# Nanobody variants against a bacterial SH3 domain-containing protein

Target, a bacterial SH3 domain-containing protein: MEARHYLVIQDHTSEFPEPITFEKGVPLTVGEKYEGPEGWENWIFCETPGQKGGWVPAQIIENITDNTARAREDYTARELNVQKGEQLIGTRTLNGWVWCQKSGSSESGWVPLENLQVNPAGENGSCDIK

Starting nanobody, numbered sequentially along its chain: ELQLVESGGGLVQAGGSLTVSCAASGFTFSPPAMGWSRQAPGKERELVAAINKGGSTKYADTVKGRFTISRDNAKNTLYLQMNSLKPEDTAMYYCAASIKPRGGFRLENYDYWGQGTQVTVSG

Folding the sequences together gives this model.
């Protein structure tokens, strides 16, 4: 697990409050797919009973047929609301989003990588000139 | 060509209600997110409501509880029901669509915009 320290350089407010959430192994109905222009960003629209559908990183699902899949791991699309200047600890990056926790808090969720800067003080410090 | 066309704007008295709508054409897919923004004279454009293709919604605090966004994915149509209107709601209302699966509640996350429909609330 690679933990990195981030500084928030732009506010982020969660766009949709009902994030799709599921456990490893659950069956999913899948629909539209999105592949970003550089090929590293891949999303699939997923549905499961009892929840509003949501976009899920393609990397964490196993496609079975054209319209069915299975979760490879636990997942939630929950986002973290952050303000410029906050410090976060990020542990995973998928499709340009970082799973973060606020320093000194139990709050966690996805934050867009573009809103974050790697905090130089979080490394050994040997070459970090602004 | 991808197009968004708003309609339903008009003049309404304070305390009244109005529904604006937006027809999306030229899309070969259902947009991951759609939304409404508004711009009053002399003010910056602000995002007032958003909805994703799964039906989750978000509202600006200034309209929460008074405005309702909805979409009909089969008709590729977006709606904004505006209740308890105030003179401060007077603005040009713009429909928006995103081709990105996820983004924040920010104008910059929307790729396509309509020409707008005027809503004027007299008080």
């Amino acid at each position: 697990m690679e933990a990195r320290h981030y500084l928030v350089i732009q506010d982020h407010t969660s766009e949709f409050p009902e994030p799709i959430t599921f456990e490893k192994g659950v069956p999913l109905t899948v629909g539209e797919k999105y592949e970003g222009p550089e090929g590293w960003e891949n999303w699939i629209f997923c549905e499961t009973p009892g929840q509003k559908g949501g976009w899920v990183p393609a990397q964490i699902i196993e496609n079975i047929t054209d319209n069915t899949a299975r979760a490879r791991e636990d997942y939630t699309a929950r986002e973290l609301n952050v303000q410029k200047g906050e410090q976060l600890i990020g542990t995973r990056t998928l499709n340009g989003w970082v799973w973060c926790q606020k320093s000194g808090s139990s709050e966690s969720g996805w934050v867009p990588l573009e809103n974050l800067q790697v905090n130089p003080a979080g490394e050994n410090g040997s070459c970090d000139i602004k | 060509e991808l197009q968004l066309v708003e309609s339903g704007g008009g003049l309404v008295q304070a305390g009244g209600s109005l529904t604006v709508s937006c027809a999306a054409s030229g899309f070969t897919f259902s947009p991951p997110a759609m939304g409404w923004s508004r711009q009053a004279p002399g003010k910056e454009r602000e995002l007032v409501a958003a909805i994703n293709k799964g039906g989750s919604t978000k509202y600006a605090d200034t309209v929460k509880g008074r405005f309702t966004i909805s979409r009909d994915n089969a008709k590729n149509t977006l709606y904004l029901q505006m209740n308890s209107l105030k003179p401060e709601d007077t603005a040009m209302y713009y429909c928006a669509a995103s081709i990105k699966p996820r983004g924040g509640f920010r104008l910059e996350n929307y790729d396509y915009w309509g020409q707008g429909t005027q809503v004027t609330v007299s008080g």

All structures and outcomes here are computed predictions, and none has been checked by experiment.

## Round 1: I99Y

Problem: The template, meaning the best design so far, is initially the starting nanobody. Its I99, in the CDR3 loop, only grazes target Y34. What does a tyrosine do here?

Solution: I99Y is predicted to bind worse, so I99 stays. The variant cannot be placed reliably on the target, leaving its contacts unknown. The larger ring may fit poorly at the base of the loop.

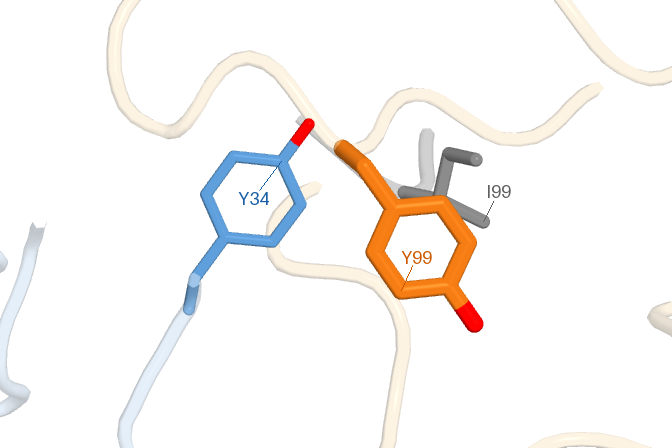
I99Y beside target Y34, with the old side chain gray, the new one orange and the target residue blue. Only one of the repeated predictions is pictured each time, with dashes for its possible hydrogen bonds; the text goes by what most predictions agree on, which may be fewer bonds.

## Round 2: R102V

Problem: Binder R102 in CDR3 lies against target W43, A77, E79 and W97. It hydrogen bonds to target Y75 and the A77 backbone and forms a salt bridge with E79. How does valine compare?

Solution: Predicted binding is worse, and the template keeps R102. No dependable structure emerges, but a short, uncharged valine presumably cannot reach the tryptophans or replace arginine's polar bonds.

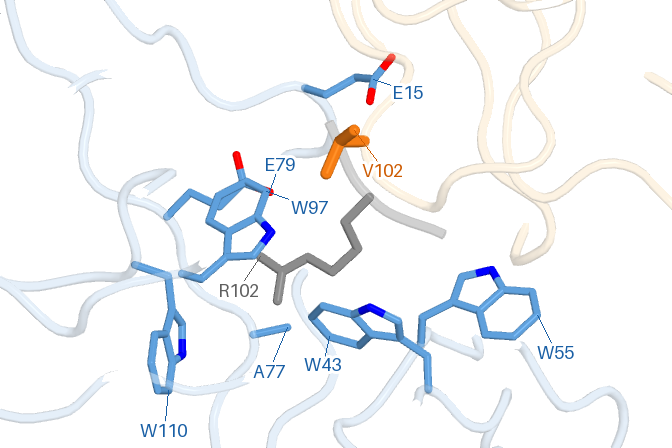
R102V laid onto the template's pose, with target W43, A77, E79 and W97.

## Round 3: F29I

Problem: In the binder's CDR1, F29 makes only glancing contact with target E32. What happens when isoleucine replaces the ring?

Solution: The variant is predicted to bind better, and F29I enters the template. I29 now rests against target E32. Although glutamate ends in a charge, its stem is nonpolar, and a compact, branched side chain may settle beside it more easily than a rigid ring.

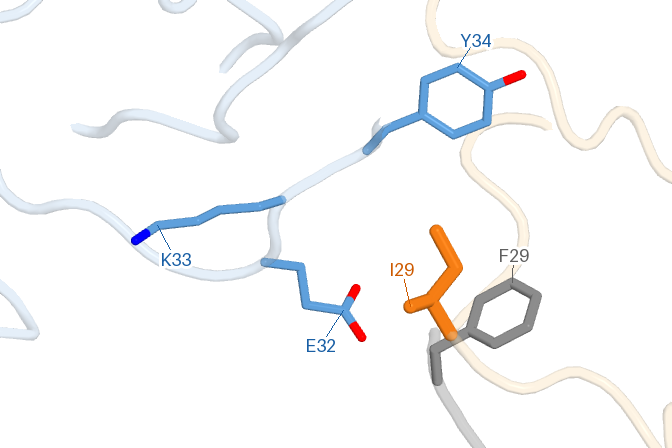
F29I with target E32, K33 and Y34.

## Round 4: P101M

Problem: Binder P101 in CDR3 nestles among target Y34, W43 and W55. What is the effect of methionine?

Solution: P101M is predicted to bind far worse and is dropped. Its contacts cannot be modelled with confidence. SH3 domains commonly cradle proline between aromatic rings, and a flexible methionine probably gives up both that fit and proline's restraint on the loop.

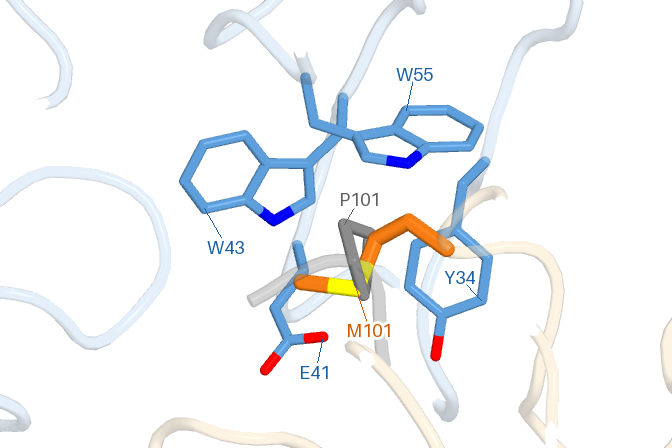
P101M with target Y34, E41, W43 and W55.

## Round 5: A50M

Problem: The methyl group of binder A50, in CDR2, sits against target E15 and F16. How does methionine fare in its place?

Solution: This design is predicted to bind far worse, so alanine remains. No trustworthy bound arrangement is found. Since alanine already reaches the target, a much longer side chain may simply lack room.

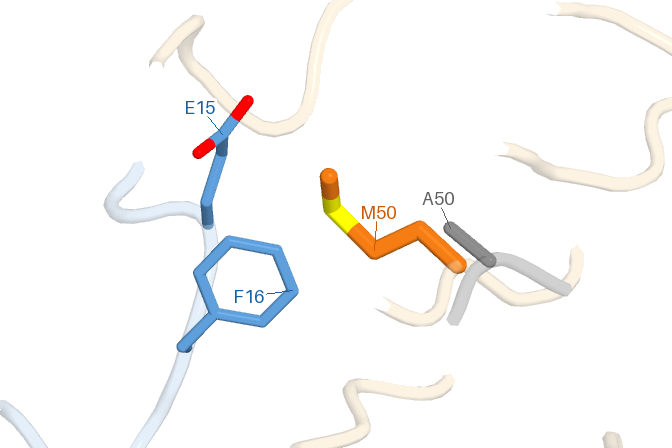
A50M with target E15 and F16.

## Round 6: N52D

Problem: Binder N52 in CDR2 also leans on target F16. What follows from swapping its amide for the carboxylate of aspartate?

Solution: The prediction is worse binding, and N52 is retained. The variant's placement is uncertain. The two side chains are nearly the same size, so charge is the likelier cause: a carboxylate is costly to shield from water against an aromatic ring, especially near acidic target E15.

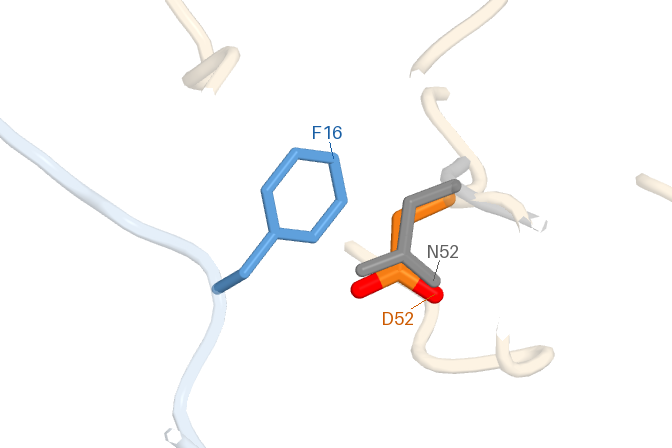
N52D beside target F16.

## Round 7: G103N

Problem: Binder G103 in CDR3 brushes target H12, E15, E79 and W97. What does an asparagine side chain change?

Solution: G103N is predicted to bind worse and is set aside. With no reliable complex to inspect, one possibility is that the loop needs glycine's backbone freedom to position the neighbouring binder R102.

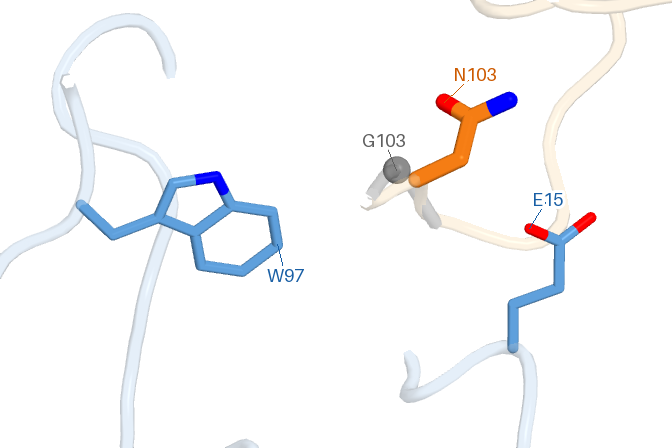
G103N with target E15 and W97.

## Round 8: G55T

Problem: In the template's CDR2, G55 lies just within reach of target K52. How does threonine behave here?

Solution: Binding is predicted to be far worse, so glycine stays. The modelling does not settle on a binding mode. Glycine can adopt turn geometries that a beta-branched threonine resists, so the edit may distort CDR2.

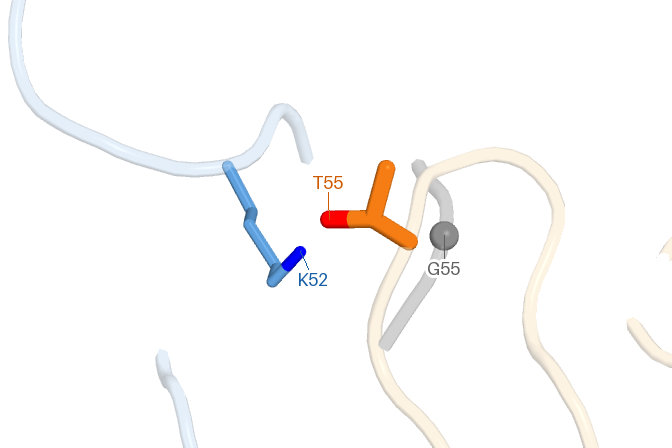
G55T laid onto the template's pose, beside target K52.

## Round 9: S56Y

Problem: Binder S56 in CDR2 rests on target F16. What is the result of putting tyrosine next to that ring?

Solution: The tyrosine variant is predicted to bind worse and is not kept. Its contacts are unresolved. Aromatic rings can stack when space and angle allow, but this spot may suit only a small side chain.

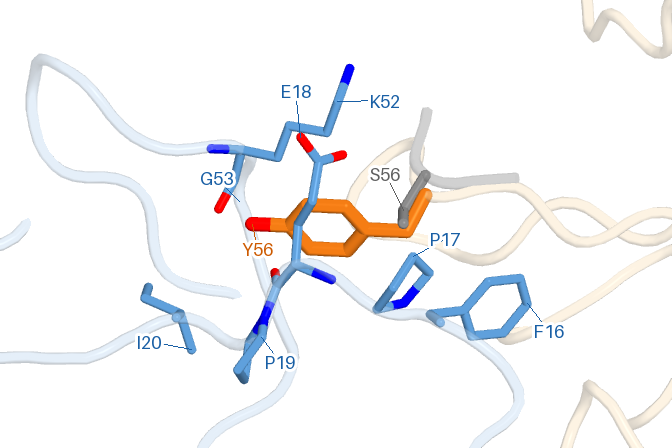
S56Y laid onto the template's pose, with target F16, P17, E18 and K52.

## Round 10: R102P

Problem: Binder R102 contacts target W43 and W97 while making polar bonds to Y75, A77 and E79. What happens with proline at this position?

Solution: Far worse binding is predicted, and the template is unchanged. There is no credible model of the complex. Like valine, proline lacks arginine's reach and charge, and its constrained backbone may also bend CDR3 out of shape.

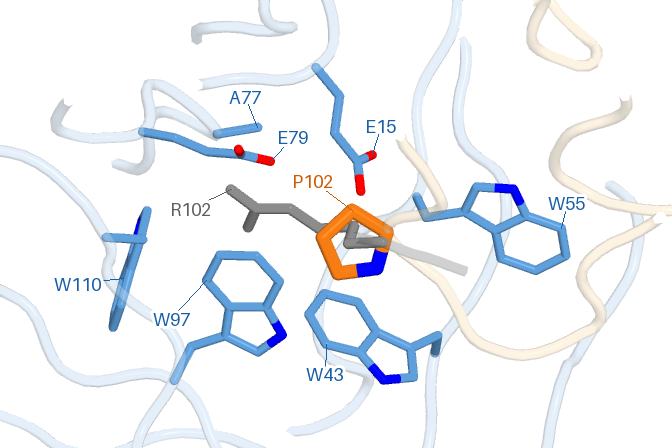
R102P with target W43, A77, E79 and W97.

## Round 11: G104L

Problem: Binder G104 in CDR3 skims target H12, T13 and E15. How does leucine compare?

Solution: G104L is predicted to bind far worse, leaving glycine in place. How the variant would sit is unclear. The loop's backbone probably runs too close to the target here to admit a bulky side chain.

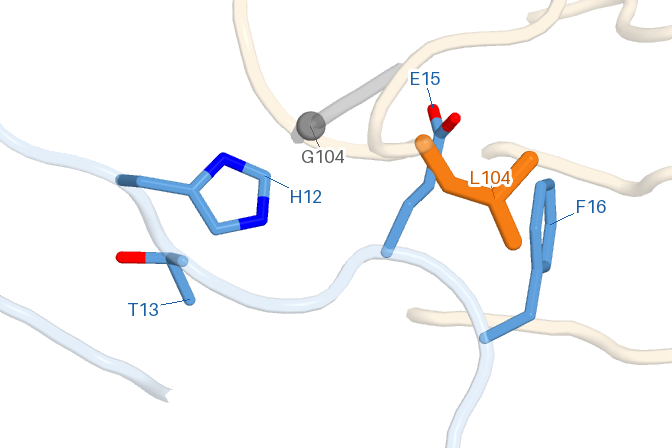
G104L laid onto the template's pose, with target H12, T13, E15 and F16.

## Round 12: R102Y

Problem: Binder R102 meets both aromatic target residues, W43 and W97, and acidic E79. What does tyrosine do in this setting?

Solution: It is predicted to bind far worse, so R102 remains. Again the contacts cannot be assigned. Taken with valine and proline, the result suggests that this site favors a long, flexible, positively charged side chain, for which an aromatic ring is no substitute.

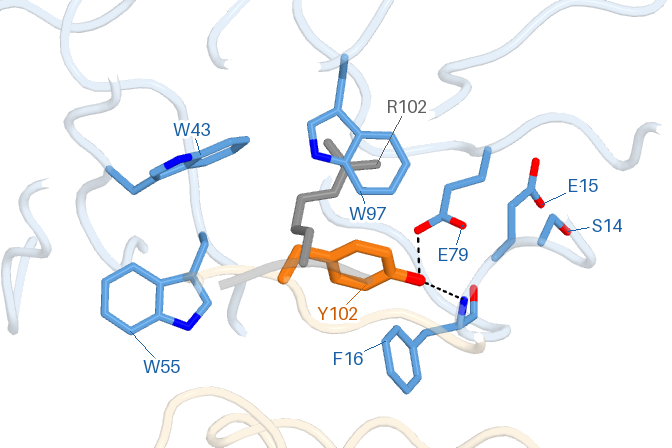
R102Y with target W43, W55, E79 and W97.

## Round 13: T57Y

Problem: Binder T57 in CDR2 has only faint contact with target E15, F16 and P17. What is the effect of tyrosine?

Solution: T57Y is predicted to bind better, making the template F29I/T57Y. Y57 itself only grazes target F16 and P17, so its own contacts do not explain the gain.

Elsewhere, binder I29 reaches target Y34, and binder S56 and K58 gain hydrogen bonds to the backbones of target P17 and S14, respectively. Close packing is lost between binder A50 and target E15, and between binder R102 and target E79. The tyrosine may act indirectly, by adjusting how the nanobody sits.

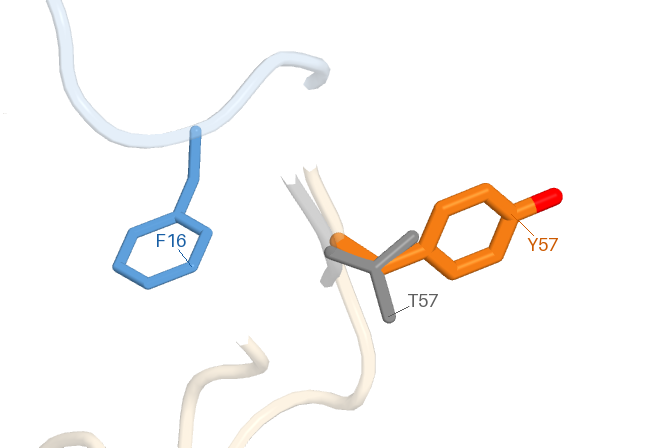
T57Y beside target F16.

## Round 14: I29V

Problem: Binder I29 now lies against both target E32 and Y34. What happens with valine, which is one carbon smaller?

Solution: Valine is predicted to bind worse, and I29 is kept. V29 still meets target E32 but loses the packing against Y34. With phenylalanine also less favored, isoleucine seems to offer enough reach without the bulk of a ring.

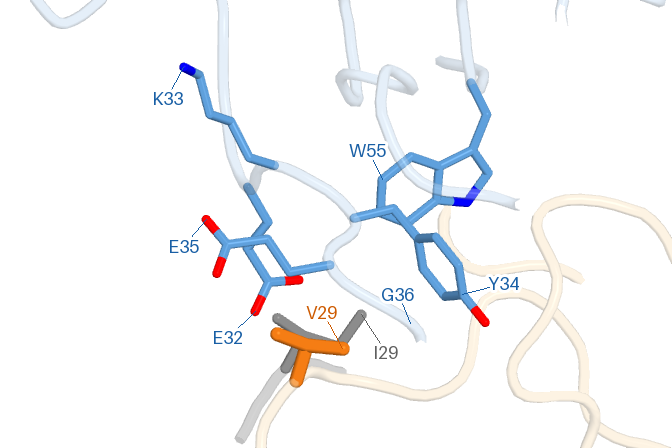
I29V with target E32, K33, Y34 and W55.

## Round 15: F105T

Problem: Binder F105 in CDR3 presses against target E15. How does a small, polar threonine fare?

Solution: Better binding is predicted, and the template becomes F29I/T57Y/F105T. T105 hydrogen bonds to target E15 through both its backbone and its side chain, and it fits against target E15 and F16. Binder S30 also gains a hydrogen bond to target E32, while binder K58 loses its bond to the target S14 backbone. The likely advantage is that a hydroxyl gives the glutamate a polar partner, which a phenyl ring cannot.

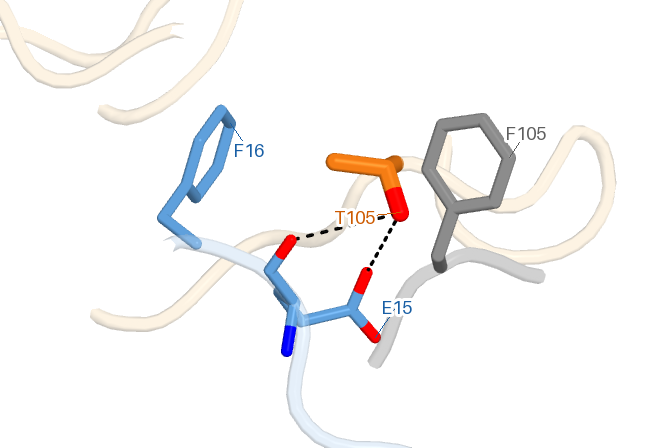
F105T with target E15 and F16.

## Round 16: R106L

Problem: Binder R106 in CDR3 is only loosely in touch with target T13 and E15. What does leucine change?

Solution: R106L is predicted to bind far worse and is discarded. The L106 backbone hydrogen bonds to target E15 and binder E108 gains a bond to target Q10, while binder T105 draws away from target F16. These changes do not readily explain so large a drop. Losing a positive charge near acidic target E15 may contribute.

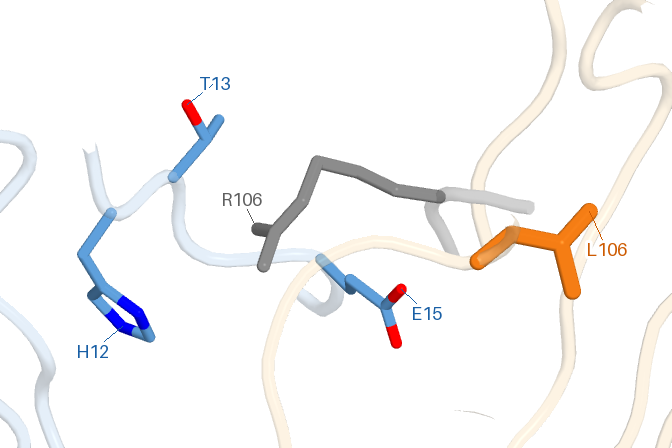
R106L with target H12, T13 and E15.

## Round 17: S56N

Problem: Binder S56 now sits against target F16 and P17 and hydrogen bonds to the P17 backbone. How does asparagine compare?

Solution: The variant is predicted to bind worse, so serine stays. N56 spreads across target F16, P17, E18 and K52, bonding to the E18 backbone instead. Meanwhile, binder R102 loses its salt bridge to target E79 and its bond to the A77 backbone, and binder T105 loses its backbone bond to target E15. As may also happen with tyrosine, a larger residue here seems to shift the binder at the expense of CDR3.

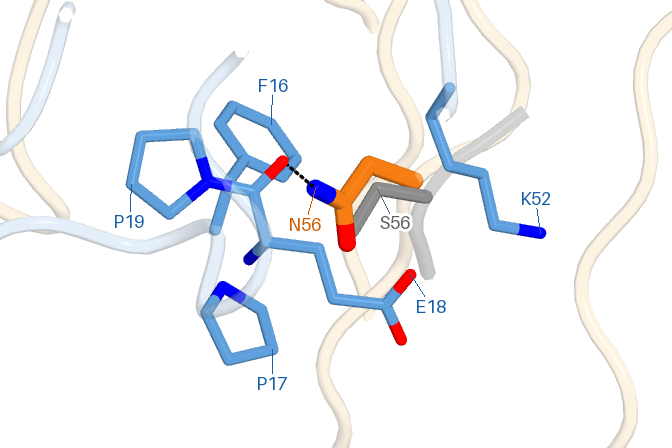
S56N with target F16, P17, E18 and K52.

## The design with F29I/T57Y/F105T

The best design of the series carries F29I/T57Y/F105T. It is predicted to bind far better than the starting nanobody, with moderate confidence in the modelled interface.

Its sequence: ELQLVESGGGLVQAGGSLTVSCAASGFTISPPAMGWSRQAPGKERELVAAINKGGSYKYADTVKGRFTISRDNAKNTLYLQMNSLKPEDTAMYYCAASIKPRGGTRLENYDYWGQGTQVTVSG

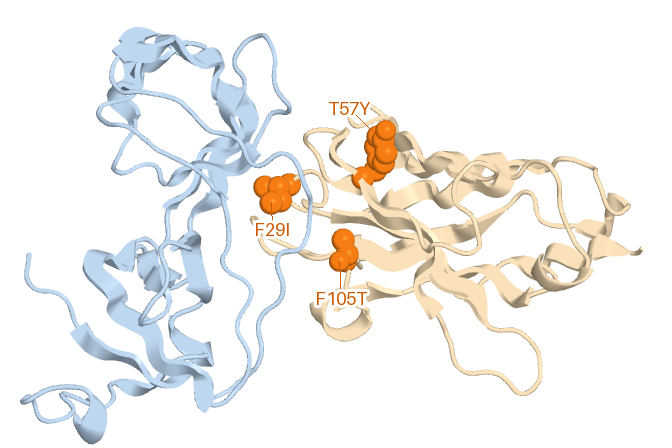
The whole final complex, with the target pale blue, the binder pale orange and the side chains changed by F29I/T57Y/F105T as orange spheres.

## What this target wants from a binder

In CDR3, the predictions favor proline at binder position 101, among target Y34, W43 and W55, and arginine at 102, lying against target W43 and W97 and pairing with E79. At binder position 105 they prefer threonine, which can hydrogen bond to target E15, over phenylalanine.

Around target F16, the favored design uses compact, uncharged side chains: binder A33, A50, N52 and S56, although A33 is never varied. Tyrosine is preferred at binder position 57, apparently for an indirect effect. At position 29, a medium-sized isoleucine reaches target Y34 and W55. Binder S30 and K53, also unvaried, supply hydrogen bonds and a salt bridge, respectively, to target E32.

The predictions disfavor added bulk at binder positions 50, 56 and 99, a negative charge at 52, and the replacements tried for P101 and R102. They also favor keeping binder G55, G103, G104 and R106, so light contact with the target does not mean that a position is free to change.